Minibinder variants against a DUF3224 protein

The target was a DUF3224 domain-containing protein from Actinomycetes.

Target sequence: MTTHATGTFAFANWDESTVGEAGDGLKLARATVTNSFSGTLEAERTTCEYAITYFTDKTGVCAGYELVTGTLGGRTGSFVFVQHGAFGEDGKIHCSLEVVPGSGTGELAGLTGKGGFVAMTGQSTTPYSFEYDLG

Starting binder: SEEKREAMRRLKEIQKELRKIREIVERGEVEGLSPEEAREIMRRLRRYIGELQHLYKINGVLEIFYAINEAYNEYFRAKRLLKKAKKEKGKQ

In silico complex, binder last:
């Protein structure tokens, strides 16, 4: 049986650098960011890292991992999200979230789950949702 | 382009200021913040948000996207502190 998680997160201290460039705008970048989650997932100051491919200055994709320590549905532990995102000229970031199987600790041992978020500029926080199961 | 490089240099300057503001706001959430200081932070953040939105049109990279939303978050955090400070003064 899966349980629905919903809430918001805020991010801080995005730090991005270029890893490599090819001609015609193709660029590989990396970034780190710290997130704080509220709602069904409560976690402060996560550790999140992305690898980013820019096809243009406005479009691209990213993949990343986020180490989360906190409380999910009243259960305390840690786990890792793997994420895949895309951003285009609509100004939005569409990102999937999936719990890396085997990453859960403590009361979150055995955690699986997947969902996502859509981020837009001009928001102080970003809504998220995912379905999870504790086996 | 030189315009995009200039935008990124300005972004880095703003990011440094946002980090300083975040530290002040975090301290204010623990120790309190005067209404005058909260209002000044909000004014600075409104200016930074406008500037960042302009830079985003020049260079639409994620780094600027994130800076805009970080600035919005700090703005609303400061606004909450202002409301709290007004309630504390009203109680004397």
């Amino acid at each position: 049986m899966t349980t629905h998680a919903t809430g918001t997160f805020a991010f801080a201290n995005w730090d991005e650098s270029t890893v490599g460039e090819a001609g015609d705008g193709l660029k590989l970048a990396r970034a780190t960011v710290t997130n704080s989650f509220s709602g069904t997932l409560e976690a402060e100051r996560t550790t999140c890292e992305y690898a980013i491919t820019y096809f243009t200055d406005k479009t691209g994709v990213c993949a990343g991992y986020e180490l989360v320590t906190g409380t999910l549905g009243g259960r305390t532990g840690s786990f890792v999200f793997v994420q895949h995102g895309a951003f285009g000229e609509d100004g939005k970031i569409h990102c999937s979230l999936e719990v890396v199987p085997g990453s859960g600790t403590g009361e979150l041992a055995g955690l699986t789950g997947k969902g996502g978020f859509v981020a837009m500029t001009g928001q102080s926080t970003t809504p998220y949702s995912f379905e999870y199961d504790l086996g | 382009s030189e315009e995009k490089r200039e935008a990124m240099r300005r972004l880095k300057e703003i990011q440094k200021e946002l980090r300083k503001i975040r530290e002040i706001v975090e301290r204010g959430e623990v120790e309190g913040l005067s209404p005058e200081e909260a209002r000044e932070i909000m004014r600075r953040l409104r200016r930074y948000i406008g500037e960042l939105q302009h830079l985003y049109k020049i260079n639409g990279v994620l780094e600027i996207f994130y800076a805009i939303n970080e600035a919005y978050n700090e703005y609303f955090r400061a606004k909450r502190l202002l409301k709290k400070a007004k309630k504390e003064k009203g109680k004397q």

All structures and binding effects described here were computed, and they would need confirming by experiment.

The first variant, N69→S, gave a large predicted loss against the starting design. N69, on the binder's third helix, had rested against target F11, T121 and Q123 while hydrogen bonding to the backbone of M120, G122 and Q123. With serine, the model could not place the binder reliably. An asparagine amide can donate and accept several hydrogen bonds at once, and a shorter hydroxyl side chain probably could not hold this target loop in the same way.

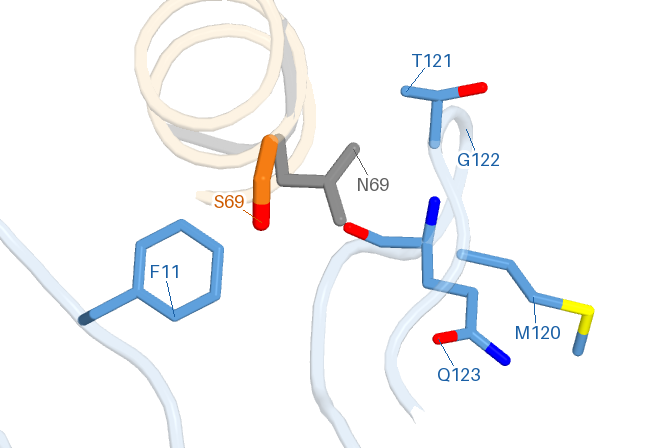
N69→S laid onto the earlier pose, with the old side chain in gray, the new one in orange, and target F11, M120, T121, G122 and Q123 in blue. The close-ups each come from a single predicted structure, whose polar contacts are dashed; only those that persist from model to model count as bonds in the text.

E70→K, one position along the helix, made the modelled interaction much weaker. The glutamate had lain against target F11 and A12 and hydrogen bonded to the backbone of N13 and W14. Lysine only grazed F11, and binder Y72 also lost its contact with target S124. A carboxylate can accept hydrogen bonds from backbone NH groups and a lysine amine cannot, which likely accounted for the loss.

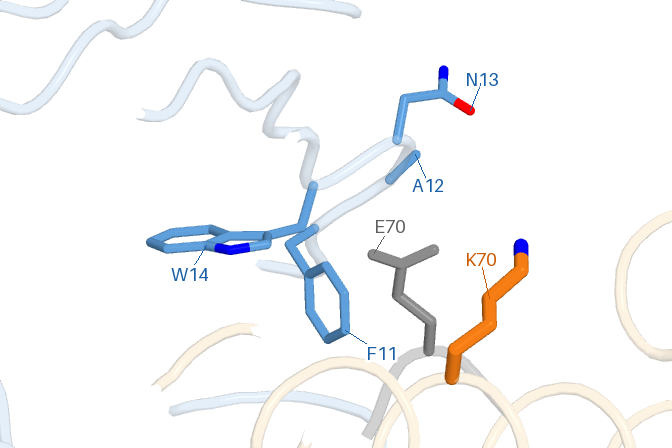
E70→K beside target F11, A12, N13 and W14.

With F65→M, also on the third helix, the design was far less likely to bind, by the model. The phenyl ring had been seated among target I93, A119, M120 and T121, whereas the methionine variant had no dependable binding pose. Both side chains are hydrophobic, so the site appeared to need something more specific, perhaps the breadth and rigidity of the ring.

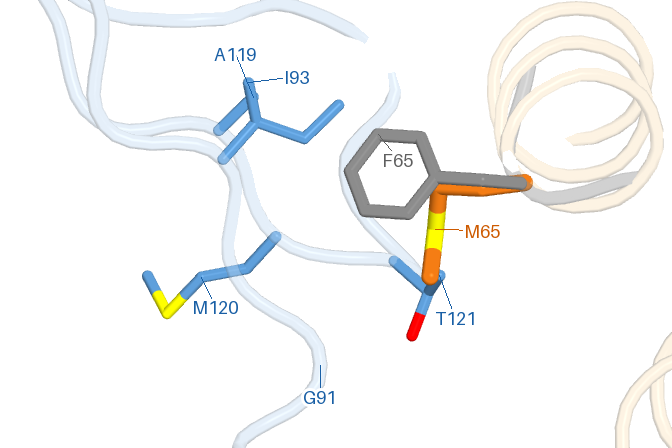
F65→M superimposed on the earlier pose, among target G91, I93, A119, M120 and T121.

E26→S left the prediction essentially unchanged. This position on the binder's first helix made no consistent contact with the target as either glutamate or serine, so there was presumably little to gain or lose by removing its charge. The mutation was not kept.

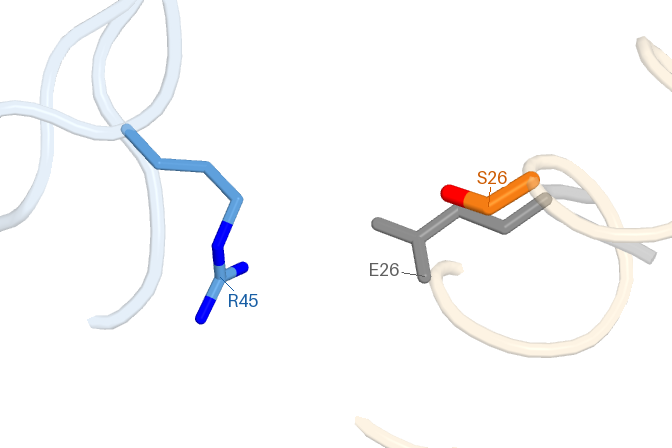
E26→S, shown with target R45.

The next variant, F65→Y, came out far behind in the prediction. Tyrosine retained the ring that had met target I93, A119, M120 and T121, yet the binder's placement became uncertain. The only addition was a hydroxyl at the tip of the ring, which may have been too bulky or too polar for that space.

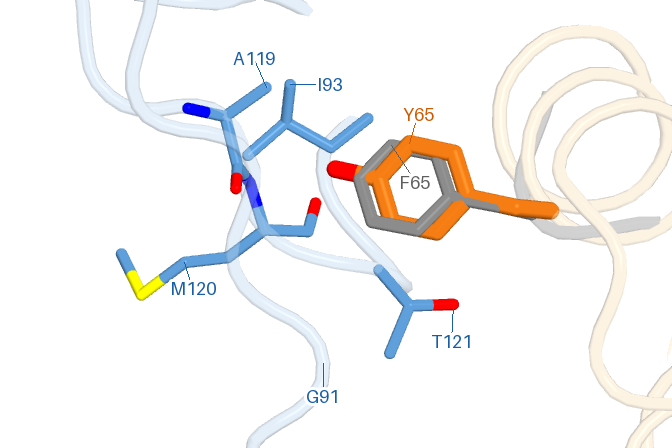
F65→Y with target G91, I93, A119, M120 and T121.

N59→T, in the loop between the binder's second and third helices, was expected to hurt binding severely. The asparagine had only brushed target D57, but the threonine variant could not be docked with any certainty. So light a contact did not explain the result. Asparagine can adopt backbone conformations that β-branched threonine disfavors, so one possibility was a distorted turn into the third helix.

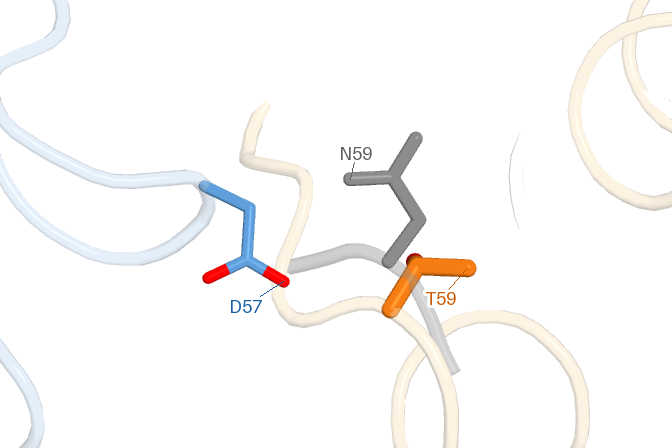
N59→T overlaid on the earlier pose, near target D57.

L62→H, at the start of the third helix, produced a large predicted loss. Leucine had nestled among target W14, I52, F87 and I93, with a backbone hydrogen bond to Y54. Histidine still touched W14, F87 and I93 and lay against Y54, but it lost I52 and the hydrogen bond. Binder Y56 also came away from target T121, binder V61 left target Y54, and binder E63 lost its backbone hydrogen bond to target E16. A flat, polar ring seemed a poor fit for this hydrophobic cluster.

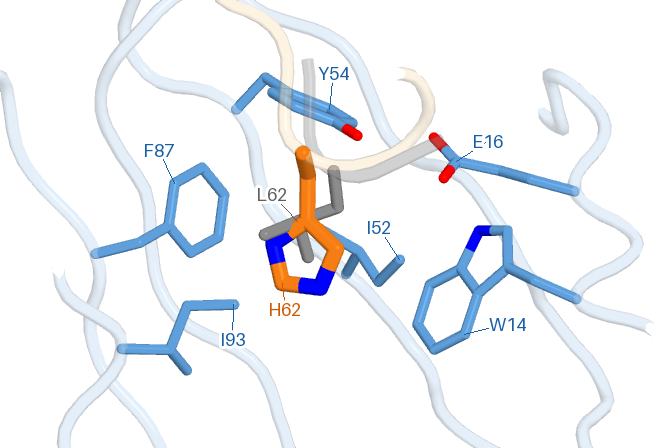
L62→H among target W14, E16, I52, Y54, F87 and I93.

Y66→F, one helical turn further on, made the modelled interaction stronger. Phenylalanine contacted the same target residues as tyrosine had: F11, W14 and I93. These offer a largely nonpolar surface, so removing the hydroxyl may have spared the cost of burying a polar group. The gain came even though binder V61 lost its contact with target Y54 and its backbone hydrogen bond with D57, and binder E63 lost its backbone hydrogen bond to target E16. This variant replaced the starting sequence as the working design.

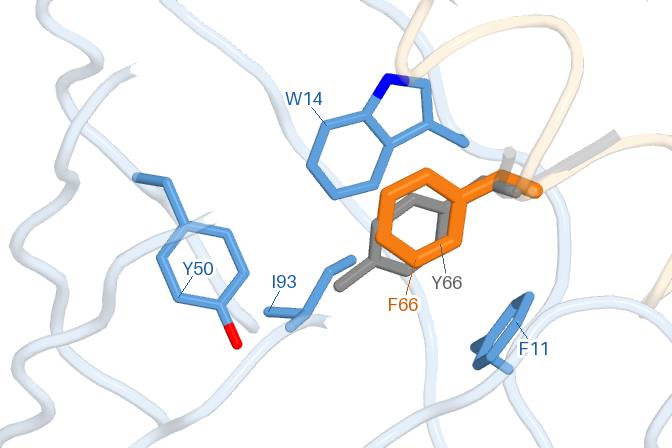
Y66→F against target F11, W14, Y50 and I93.

On that background, N69→V left the binder much less likely to bind, by the model. No trustworthy pose emerged. Valine is fairly close to asparagine in size, but its side chain cannot form the hydrogen bonds that N69 made to the backbone of target M120, G122 and Q123. Together with the serine result, this suggested that the position needed both the reach and the polarity of the amide.

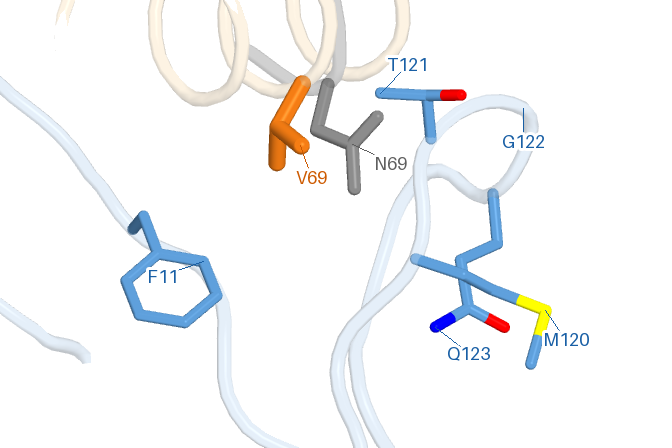
N69→V beside target F11 and the loop from M120 to Q123.

Q53→Y, on the binder's second helix, came out about level with the working design in the prediction. Glutamine had no lasting contact with the target. Tyrosine reached target T121 and hydrogen bonded to the backbone of G122, and binder I68 also came into contact with T121. The extra contacts brought no clear computed benefit, and Q53 was retained.

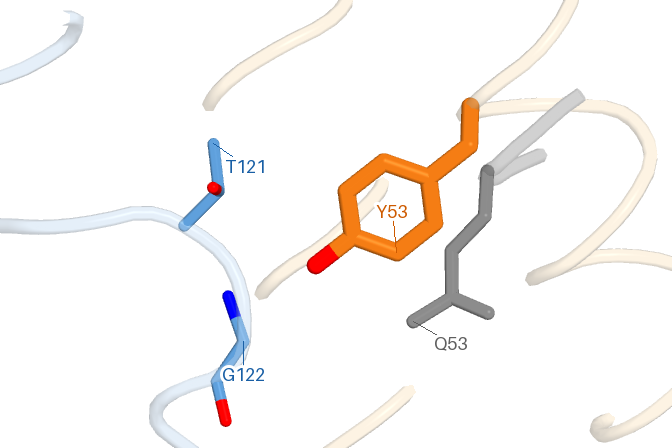
Q53→Y next to target T121 and G122.

L62→R weakened the modelled interaction. In the working design, leucine contacted target W14, I52, Y54, F87 and I93. Arginine kept the last three and made a backbone hydrogen bond to Y54, but gave up W14 and I52. New hydrogen bonds from binder K12 to the backbone of target E16 and from the backbone of binder G60 to target D57 did not compensate, nor did binder V61 returning to target Y54. Arginine's aliphatic stem may have stood in for part of the leucine without filling the cluster as well.

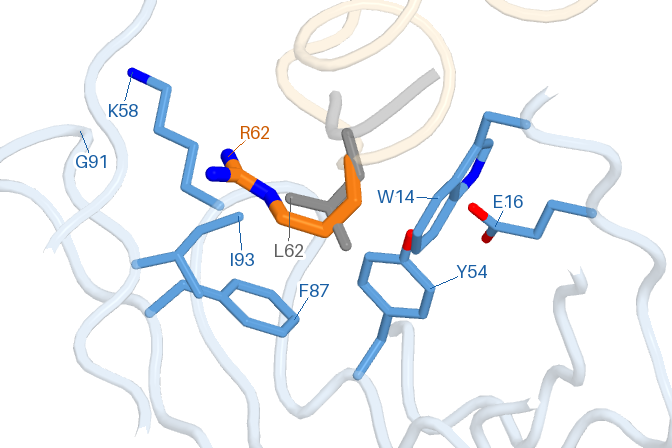
L62→R with target W14, E16, Y54, K58, F87, G91 and I93.

N73→M, further along the third helix, fell far behind in the prediction. Asparagine had touched only target S124, while methionine extended to A10 and F11 as well. Contacts shifted elsewhere: binder R22 left target A12, binder L62 left target Y54, and binder V61 moved from target D57 to Y54, as binder K4 and G60 picked up contacts with D57. The longer side chain may have made room for itself by nudging the whole binder into a poorer position.

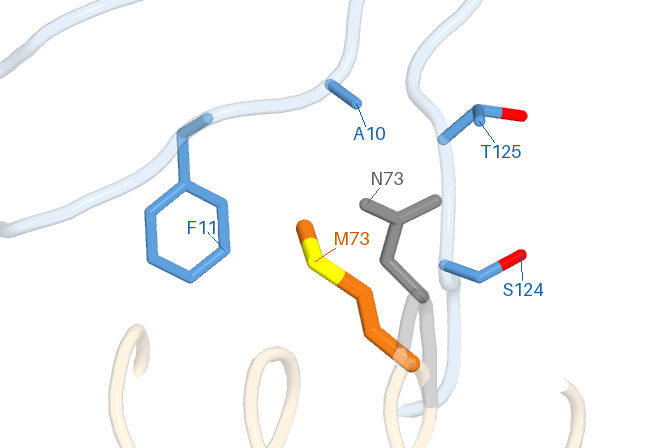
N73→M near target A10, F11, S124 and T125.

F76→D, on the next turn of the same helix, gave a predicted gain. Phenylalanine had simply leaned on target S124. Aspartate kept that contact and added a hydrogen bond to the serine, and binder N73 gained a hydrogen bond to its backbone. A small polar loop residue probably offered little to a large hydrophobic ring and was a better partner for a short carboxylate. D76 joined F66 in the working design.

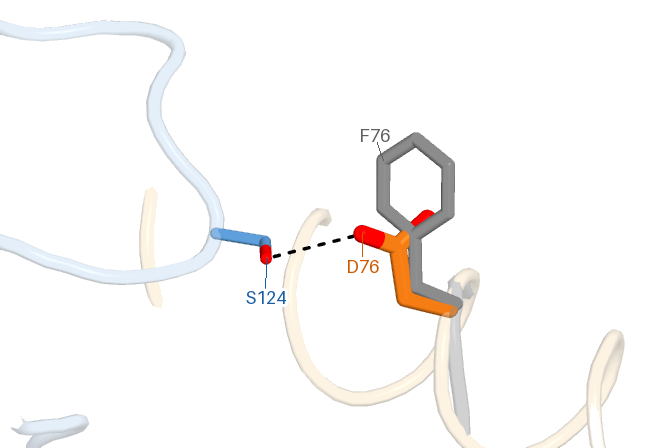
F76→D beside target S124.

With L62→E, the modelled interaction became far weaker. Leucine's seat among target W14, I52, Y54, F87 and I93 gave way to a complex with no well-defined arrangement. Burying a carboxylate among these side chains would be costly, and nearby target E16 might have repelled it. As with histidine and arginine, a more polar residue failed to replace the leucine.

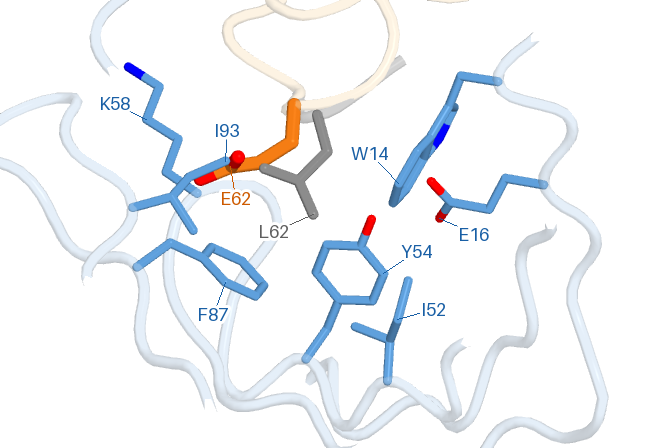
L62→E placed on the earlier pose, among target W14, E16, I52, Y54, K58, F87 and I93.

N73→T made no appreciable difference to predicted binding. Threonine preserved the hydrogen bond to the backbone of target S124, though it no longer packed against that residue. Set beside the methionine result, this suggested that the position tolerated a swap between small polar side chains. The working design kept N73.

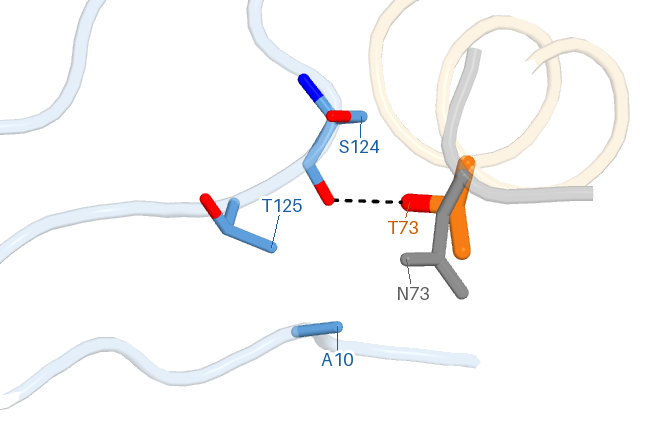
N73→T with target A10, S124 and T125.

E63→S, near the start of the third helix, was also neutral in the prediction. Glutamate had lain against target W14 and E16, bringing two negative charges close together. Serine removed that pairing, still touched E16 and made a backbone hydrogen bond to it, but lost W14. Elsewhere, binder E26 formed a salt bridge with target R45 and binder I68 met target T121, while binder N73 lost its hydrogen bond to target S124. The gains and losses may have cancelled, and the mutation was not carried forward.

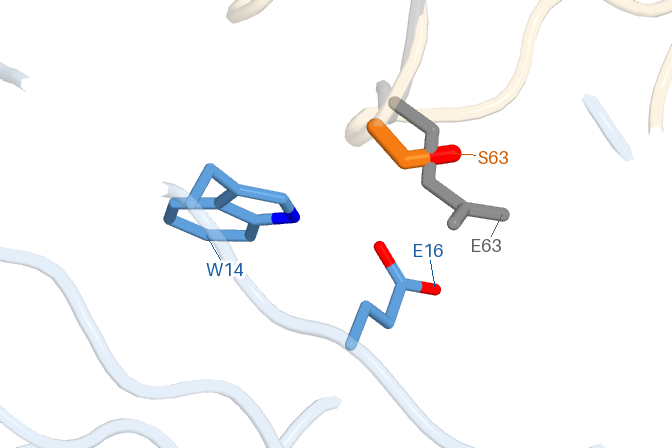
E63→S beside target W14 and E16.

F65→Y, now made alongside F66 and D76, again brought a large predicted loss. This time the model placed the binder, with tyrosine retaining the contacts to target I93, A119, M120 and T121 and adding hydrogen bonds to the backbone of the last three. Binder Q15 gained a hydrogen bond to the backbone of target W14, and binder N73 lost its bond to the backbone of target S124. These contacts did not readily explain so large a drop. The new bonds may not have repaid the cost of stripping water from the hydroxyl and fitting it into a tight space.

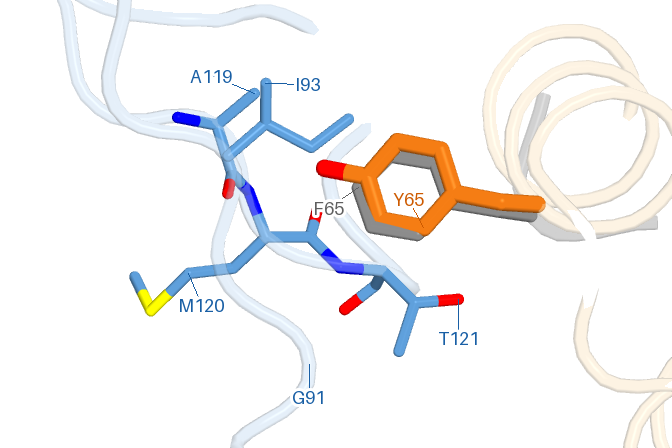
F65→Y in the design carrying F66 and D76, with target G91, I93, A119, M120 and T121.

The best design overall carried Y66→F/F76→D and came out far ahead of the starting design in the prediction, with a confidently modelled interface.

Final binder: SEEKREAMRRLKEIQKELRKIREIVERGEVEGLSPEEAREIMRRLRRYIGELQHLYKINGVLEIFFAINEAYNEYDRAKRLLKKAKKEKGKQ

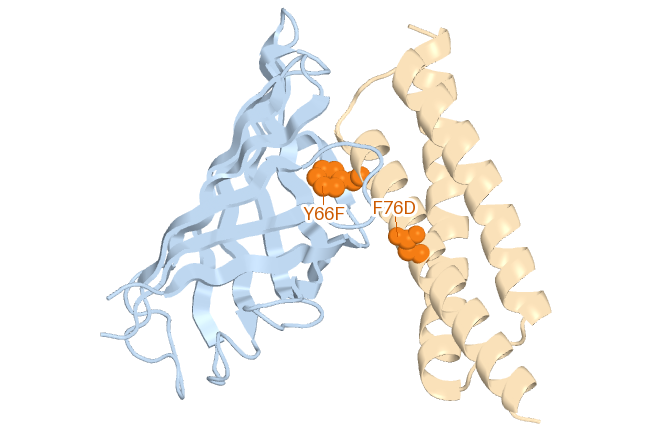
The whole final complex, with the target in pale blue, the binder in pale orange, and the side chains introduced by Y66→F/F76→D as orange spheres.

The predictions favored a binder that met this target mainly through its third helix, with three hydrophobic side chains at the core. These were leucine at 62 against target W14, I52, Y54, F87 and I93, phenylalanine at 65 between target I93 and the stretch from A119 to T121, and phenylalanine at 66 against target F11, W14 and I93. Further along, they favored polar groups matched to the target's loops: asparagine at 69 for the backbone of M120, G122 and Q123, glutamate at 70 for the backbone of N13 and W14, and, facing S124, asparagine or threonine at 73 and aspartate at 76.

In the binder, the predictions disfavored polar or charged residues at 62, a ring hydroxyl at 65 or 66, methionine at 65 or 73, loss of the amide at 69, charge reversal at 70, and threonine in place of the loop's N59. The changes tried at 26, 53 and 63 mattered little. Added contacts alone were a poor guide to predicted binding, which improved where a side chain better matched the polarity of the surface it already faced.